The surface this nanobody covers on its target, a bacterial DUF1573 domain-containing protein, is a stretch of beta strands bearing aromatic and small hydrophobic side chains, bordered by largely polar loops. Every structure and binding outcome here is computed, and none is measured.

Target sequence: MKTLLTIVLAALLAAPIQFDKTVHDFGEISTKAGKQTCTFTVTNDSDEDLSIFAVVPSCGCTDVVWPRETIAPGKTGKITATYSNDEGVGTFDKTLTVYTSAQKKPIILHLKGSVTKNAK

Starting nanobody sequence: EVQLVESGGGLVQTGDSLRLSCAASGSTSRIYLMAWFRQAPGKQRELVARVNMGGSPYYADFAKVRFTISRDTAKQTVYLQMSSLRPEDTAVYYCAVFLPHGAYWGQGTQVTVSS

Backbone model:
Amino acid sequence: MKTLLTIVLAALLAAPIQFDKTVHDFGEISTKAGKQTCTFTVTNDSDEDLSIFAVVPSCGCTDVVWPRETIAPGKTGKITATYSNDEGVGTFDKTLTVYTSAQKKPIILHLKGSVTKNAK
Amino acid sequence: EVQLVESGGGLVQTGDSLRLSCAASGSTSRIYLMAWFRQAPGKQRELVARVNMGGSPYYADFAKVRFTISRDTAKQTVYLQMSSLRPEDTAVYYCAVFLPHGAYWGQGTQVTVSS
Repeated sequence: MKTLLTIVLAALLAAPIQFDKTVHDFGEISTKAGKQTCTFTVTNDSDEDLSIFAVVPSCGCTDVVWPRETIAPGKTGKITATYSNDEGVGTFDKTLTVYTSAQKKPIILHLKGSVTKNAK
Repeated sequence: EVQLVESGGGLVQTGDSLRLSCAASGSTSRIYLMAWFRQAPGKQRELVARVNMGGSPYYADFAKVRFTISRDTAKQTVYLQMSSLRPEDTAVYYCAVFLPHGAYWGQGTQVTVSS
């Protein structure tokens, strides 16, 4: 049991990058609240410089900004996303596809929320 | 699926210019970004320039003055005009396209700048 736990723990520590969150939930927002902005923080847990090649939103309703410089080992970067809030009442789940130098599989981030006429 | 065909690389001298081309074909309607990257021997692949669907370019600091990215949306082709080339620009240059559900890379074209 201790040997298996050690192997699993070492594998988890070997993950090349970590996000503070992969889902940002804006909760309930008003149709009148305007644009909604959130930030995802990525940590480079690898021993090589990290490049974010692209962050691709699922629709034009989301603007995104990501670091232009590489992120050194042990350092962090920020991906900032802005939901337009011009799609009307309802729930939404928008995605950001993050392409990086750290791995072939992209990371999927989510912006979620519920838009109502009666909220703030 | 997207296929990329790069061309325009070669051996040139310091101070010369080259124009790289990358034509995208296949399922190209959802392309979000087109970009040029480069990789010198022993170095990591680094961004040179990218252009979005609206044609707005972005350049790495080393490329801002000497390189120009442009695209032909009708042909789904991206270009990199390189001027005042230096030996430190020697690298394999890669075209890349990024979509919501995939990234595609060309095979690369060698640019070699002799002194």

Residues are numbered sequentially along each chain, not by an antibody scheme. The binder's CDR3 lies along the strand carrying target T97 and Y99, while CDR1 and CDR2 reach target V56, W66 and R68. Each mutation is made on the working design, the best one so far.

We begin with P100->V in CDR3, where the proline rests against target V56 and makes a backbone hydrogen bond to T97. Our model estimates that the mutation boosts binding. Valine keeps both contacts and also reaches target S58, so its branched side chain may fit this patch better than the ring does. V100 joins the working design.

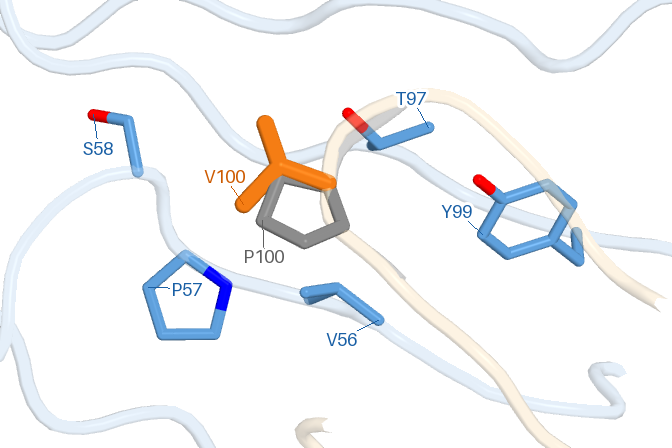
P100->V near target V56, P57, S58, T97 and Y99, with the old side chain gray, the new one orange and target residues blue. Here and below, any dashes link polar atoms that lie close in one sampled model; the text goes by what most predictions agree on, which may be fewer bonds.

G102->A adds a methyl group to a CDR3 residue whose backbone hydrogen-bonds to target Y99. In this mutant, predicted binding is preserved. Alanine makes the same bond and no new contact, and the working design keeps its glycine.

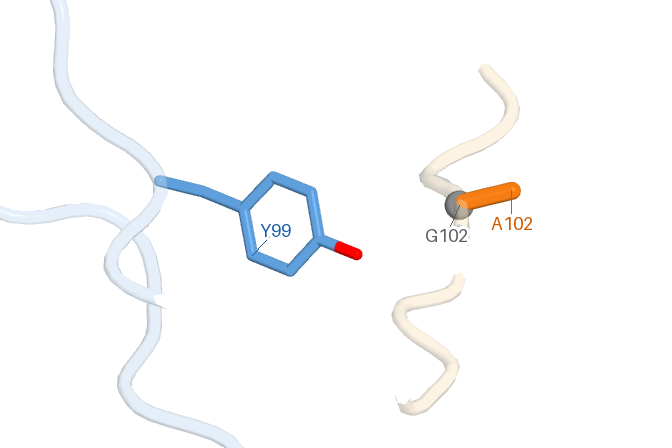
G102->A beside target Y99.

N52->R lengthens a CDR2 residue that has no consistent contact with the target. Here the mutation keeps modelled binding steady. Arginine forms a salt bridge with target D63 and a hydrogen bond to the backbone of V64, but the cost of ordering and desolvating it may cancel the gain. It is not carried forward.

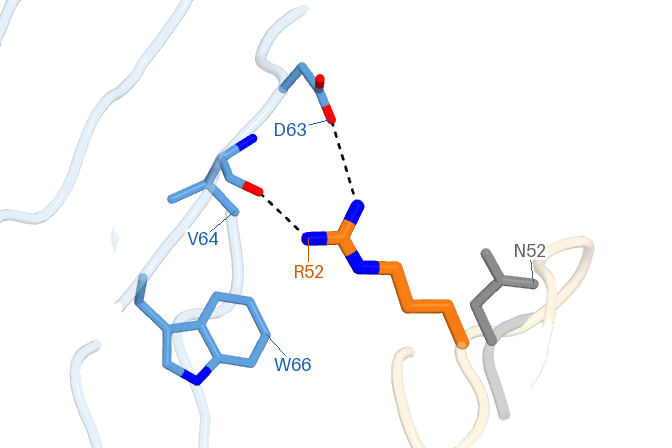
N52->R with target D63, V64 and W66.

L99->T alters a CDR3 residue that holds target Y99 through a backbone hydrogen bond. Our model estimates that binding hardly changes. Threonine keeps that bond, although neighbouring V100 loses its contacts with target V56, S58 and T97. The contacts do not explain why this loss is tolerated. Leucine stays.

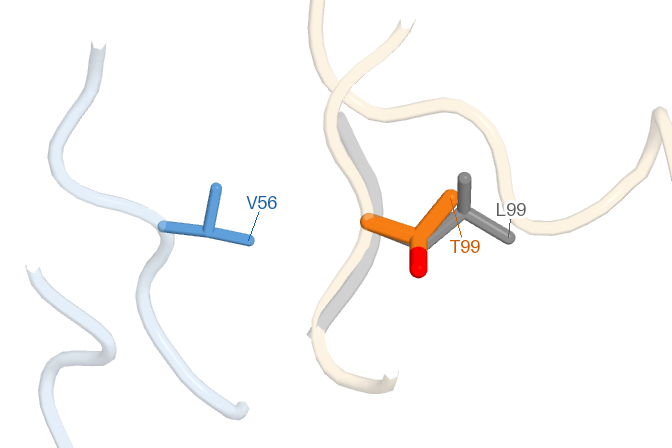
L99->T with target V56.

H101->D puts a negative charge on a CDR3 position that only grazes target Y99. The mutant's computed binding is about the same. Aspartate is equally peripheral, which probably leaves its charge facing solvent, and the working design is unchanged.

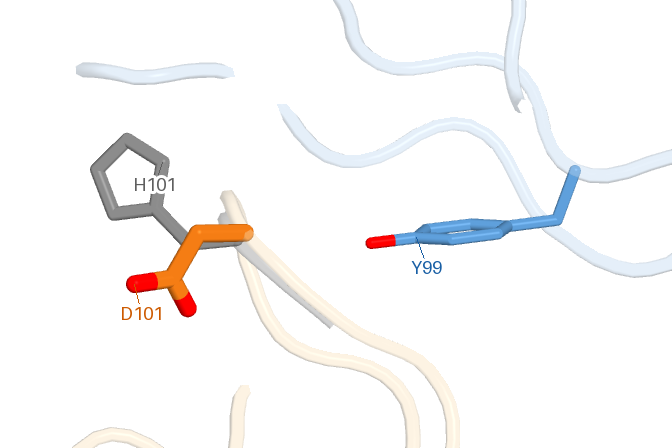
H101->D beside target Y99.

F98->M replaces a CDR3 ring nestled against target F53, A54 and Y99. Here the mutation sharply lowers predicted binding, and the model can no longer place the binder with confidence. Methionine is hydrophobic too, but a flexible chain probably cannot stand in for a flat ring among aromatic neighbours. F98 stays.

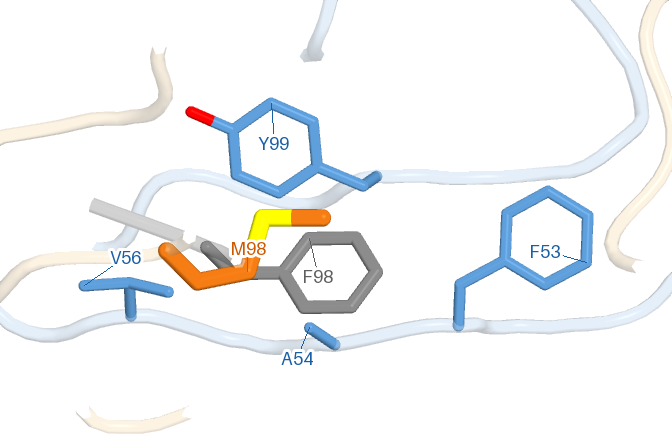
F98->M with target F53, A54, V56 and Y99.

The next design pairs Y32->V in CDR1 with H101->K in CDR3. The tyrosine lies against target V56 and P57, while the histidine brushes Y99. Our model estimates that the pair diminishes binding. Valine retains target V56 but loses P57, and lysine stays marginal. The lost packing is the likelier cause, though this design alone cannot separate the two. Neither is kept.

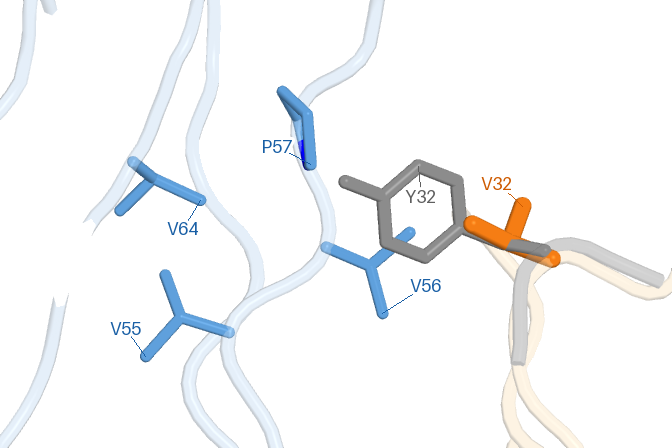
Y32->V with target V55, V56, P57 and V64.

Y32->V now comes alone, removing the same ring from target V56 and P57. In this mutant, predicted binding is diminished, so the loss does not require the lysine. Valine again touches only V56. Aromatic rings stack well on proline, and valine seems too short to reach it. The working design retains Y32.

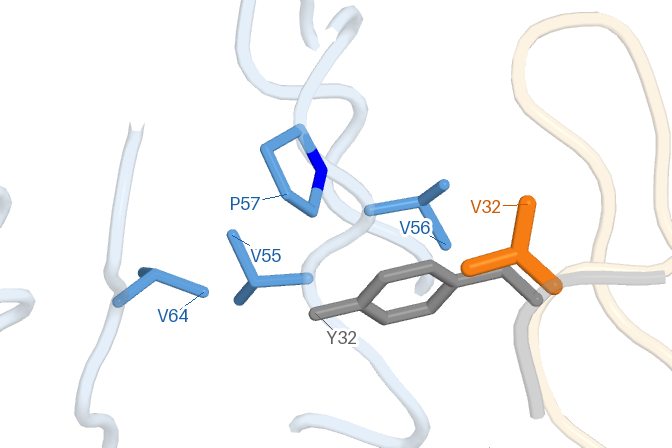
Y32->V as a single mutation, with target V55, V56, P57 and V64.

F98->Y and G102->S bring two hydroxyl groups into CDR3, where the phenylalanine contacts target F53, A54 and Y99 and the glycine backbone bonds to Y99. Here the pair greatly lowers modelled binding. Both new residues keep the old partners, so the contacts offer no explanation. Burying a hydroxyl at position 98 could be costly, but serine may share the blame. Both are dropped.

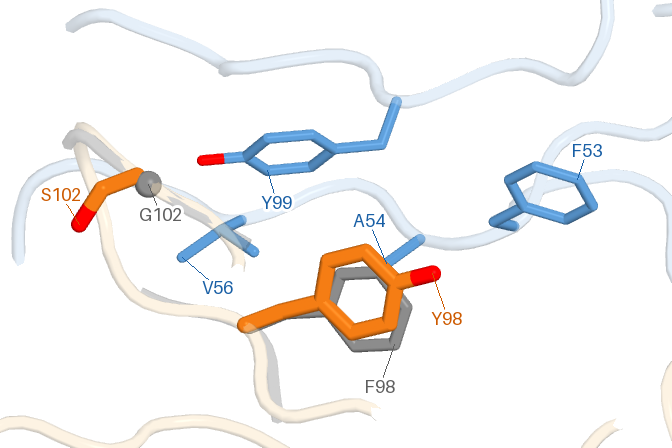
F98->Y and G102->S with target F53, A54, V56 and Y99.

H101->M puts a hydrophobic chain where histidine skims target Y99. Our model estimates no real change in binding. Methionine hardly engages Y99 either, which, together with the aspartate result, suggests that this side chain contributes little. Histidine remains.

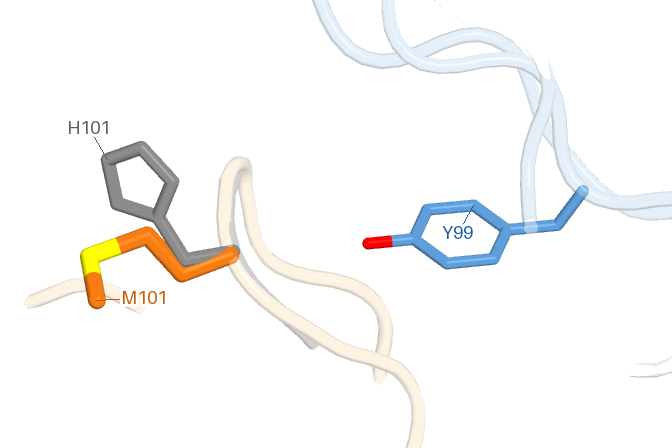
H101->M beside target Y99.

Y58->E replaces a CDR2 tyrosine that leans on target R68. The mutant's predicted binding is enhanced. A salt bridge would be the obvious guess, yet glutamate scarcely contacts R68. The new contacts arise elsewhere: binder L47 settles against R68, and binder R45 and V100 gain backbone hydrogen bonds to target S51 and Y99, respectively. Removing the bulky ring may let the nanobody seat more closely, perhaps helped by longer-range charge attraction. E58 enters the working design.

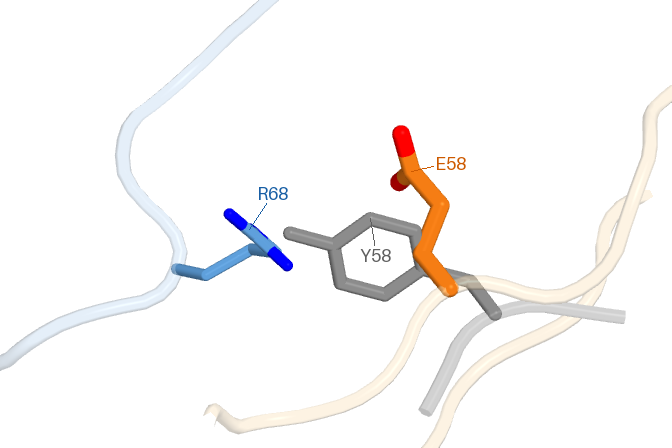
Y58->E beside target R68.

N52->R and G102->A now come together. The asparagine has no lasting target contact, and the glycine bonds to target Y99 through its backbone. Here the pair raises computed binding. Arginine forms a salt bridge with target D63, bonds to the V64 backbone and now also lies against W66, while alanine keeps the bond to Y99. In the framework, binder Q44 trades a hydrogen bond to target E48 for packing against D49 and S101.

Each mutation was neutral alone before E58 arrived, so the gain may depend on their pairing or on the changed background. The added contact with tryptophan is a plausible contributor, but neither mutation can take sole credit. Both are carried forward.

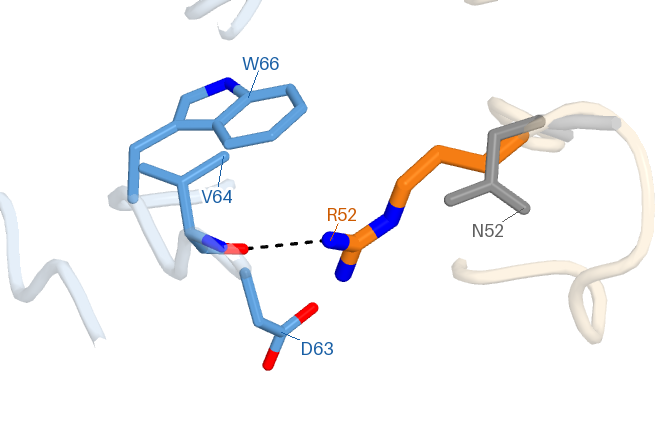
N52->R among target D63, V64 and W66.

L99->T returns on this working design, where leucine still makes its backbone hydrogen bond to target Y99. Our model estimates that binding stays about level. Threonine preserves the bond, consistent with a position that works mainly through its main chain. The mutation is not adopted.

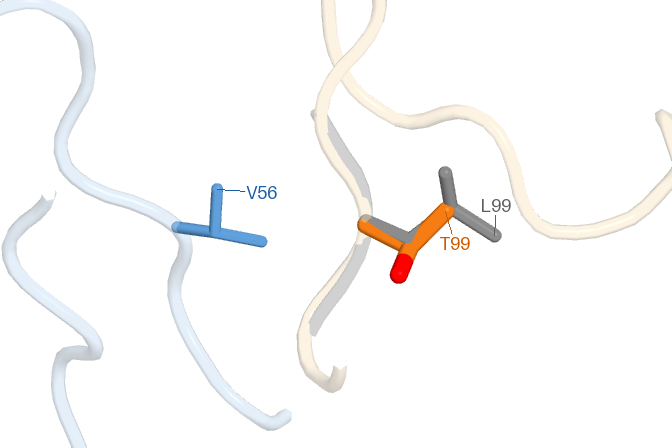
L99->T with target V56.

Y59->L changes a CDR2 residue with a backbone hydrogen bond to target R68. In this mutant, modelled binding is preserved. Leucine makes the same bond, so the ring appears dispensable for that contact. The working design keeps Y59.

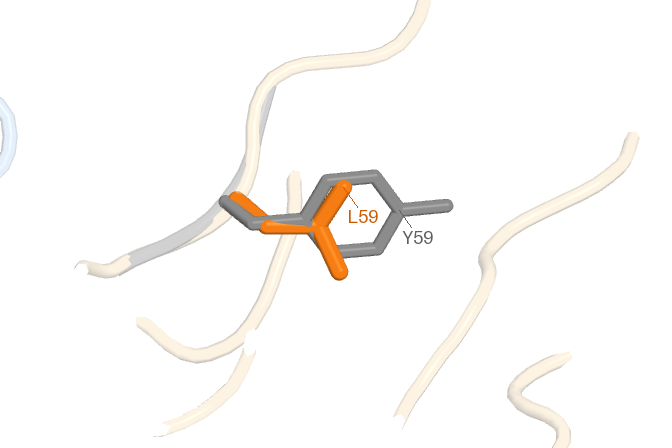
Y59->L, with no target residue near enough to be drawn.

E58->D and V100->A shorten two side chains. The glutamate only brushes target R68, whereas the valine sits against V56 and S58 and makes backbone bonds to T97 and Y99. Here the pair lowers predicted binding. Aspartate gains a salt bridge with R68, but alanine retains only the bond to T97. Binder Q44 also loses its packing with target S101, and binder R50 its bond to the backbone of target W66. These losses probably outweigh the salt bridge, though neither mutation is tested alone. Both are set aside.

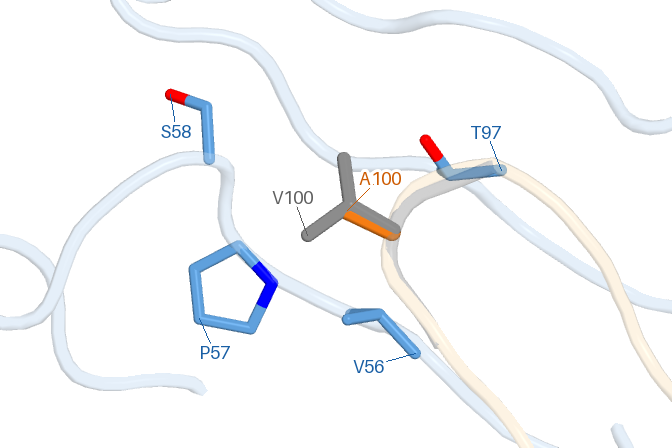
V100->A with target V56, P57, S58 and T97.

F98->L puts a branched aliphatic chain in place of the ring that meets target F53, A54 and Y99. Our model estimates that binding is greatly diminished, and it finds no reliable arrangement for the complex. As with methionine, hydrophobicity seems insufficient without the size and flat shape of phenylalanine. F98 is retained.

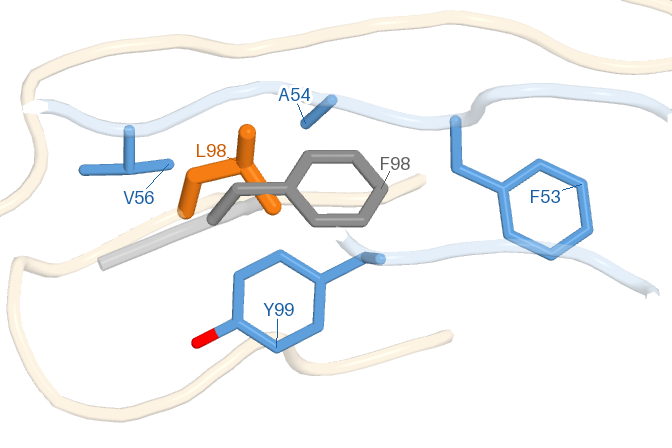
F98->L laid onto the earlier design's pose, with target F53, A54, V56 and Y99.

The best design overall carries N52->R, Y58->E, P100->V and G102->A. Its predicted binding is far better than that of the starting nanobody, and its interface is modelled with confidence.

Final nanobody sequence: EVQLVESGGGLVQTGDSLRLSCAASGSTSRIYLMAWFRQAPGKQRELVARVRMGGSPEYADFAKVRFTISRDTAKQTVYLQMSSLRPEDTAVYYCAVFLVHAAYWGQGTQVTVSS

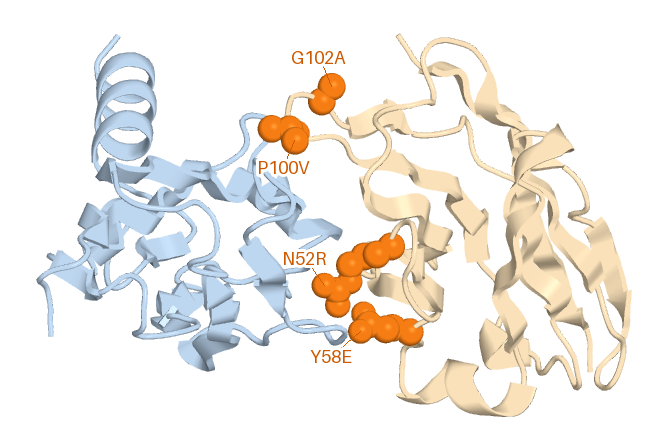
The whole final complex, with the target pale blue, the binder pale orange and the side chains that differ from the start as orange spheres.

The predictions favor a binder that anchors phenylalanine at position 98 against target F53, A54 and Y99, with framework F37 and W105 also gathered around F53. They favor tyrosine at 32, long enough to reach target P57, and valine at 100 to cover V56 and S58. Backbone hydrogen bonds from binder positions 99, 100 and 102 fasten CDR3 to the target strand. In CDR2, they prefer glutamate to tyrosine at 58, and on that background arginine at 52, facing target D63 and W66, together with alanine at 102 in CDR3. Positions 59, 99 and 101 tolerate the single mutations tried.

The changes to avoid are aliphatic replacements at 98 and a short side chain at 32, along with two pairings: tyrosine at 98 with serine at 102, and aspartate at 58 with alanine at 100. On this surface, a new salt bridge does not by itself ensure better predicted binding, and the favored designs keep their close packing intact.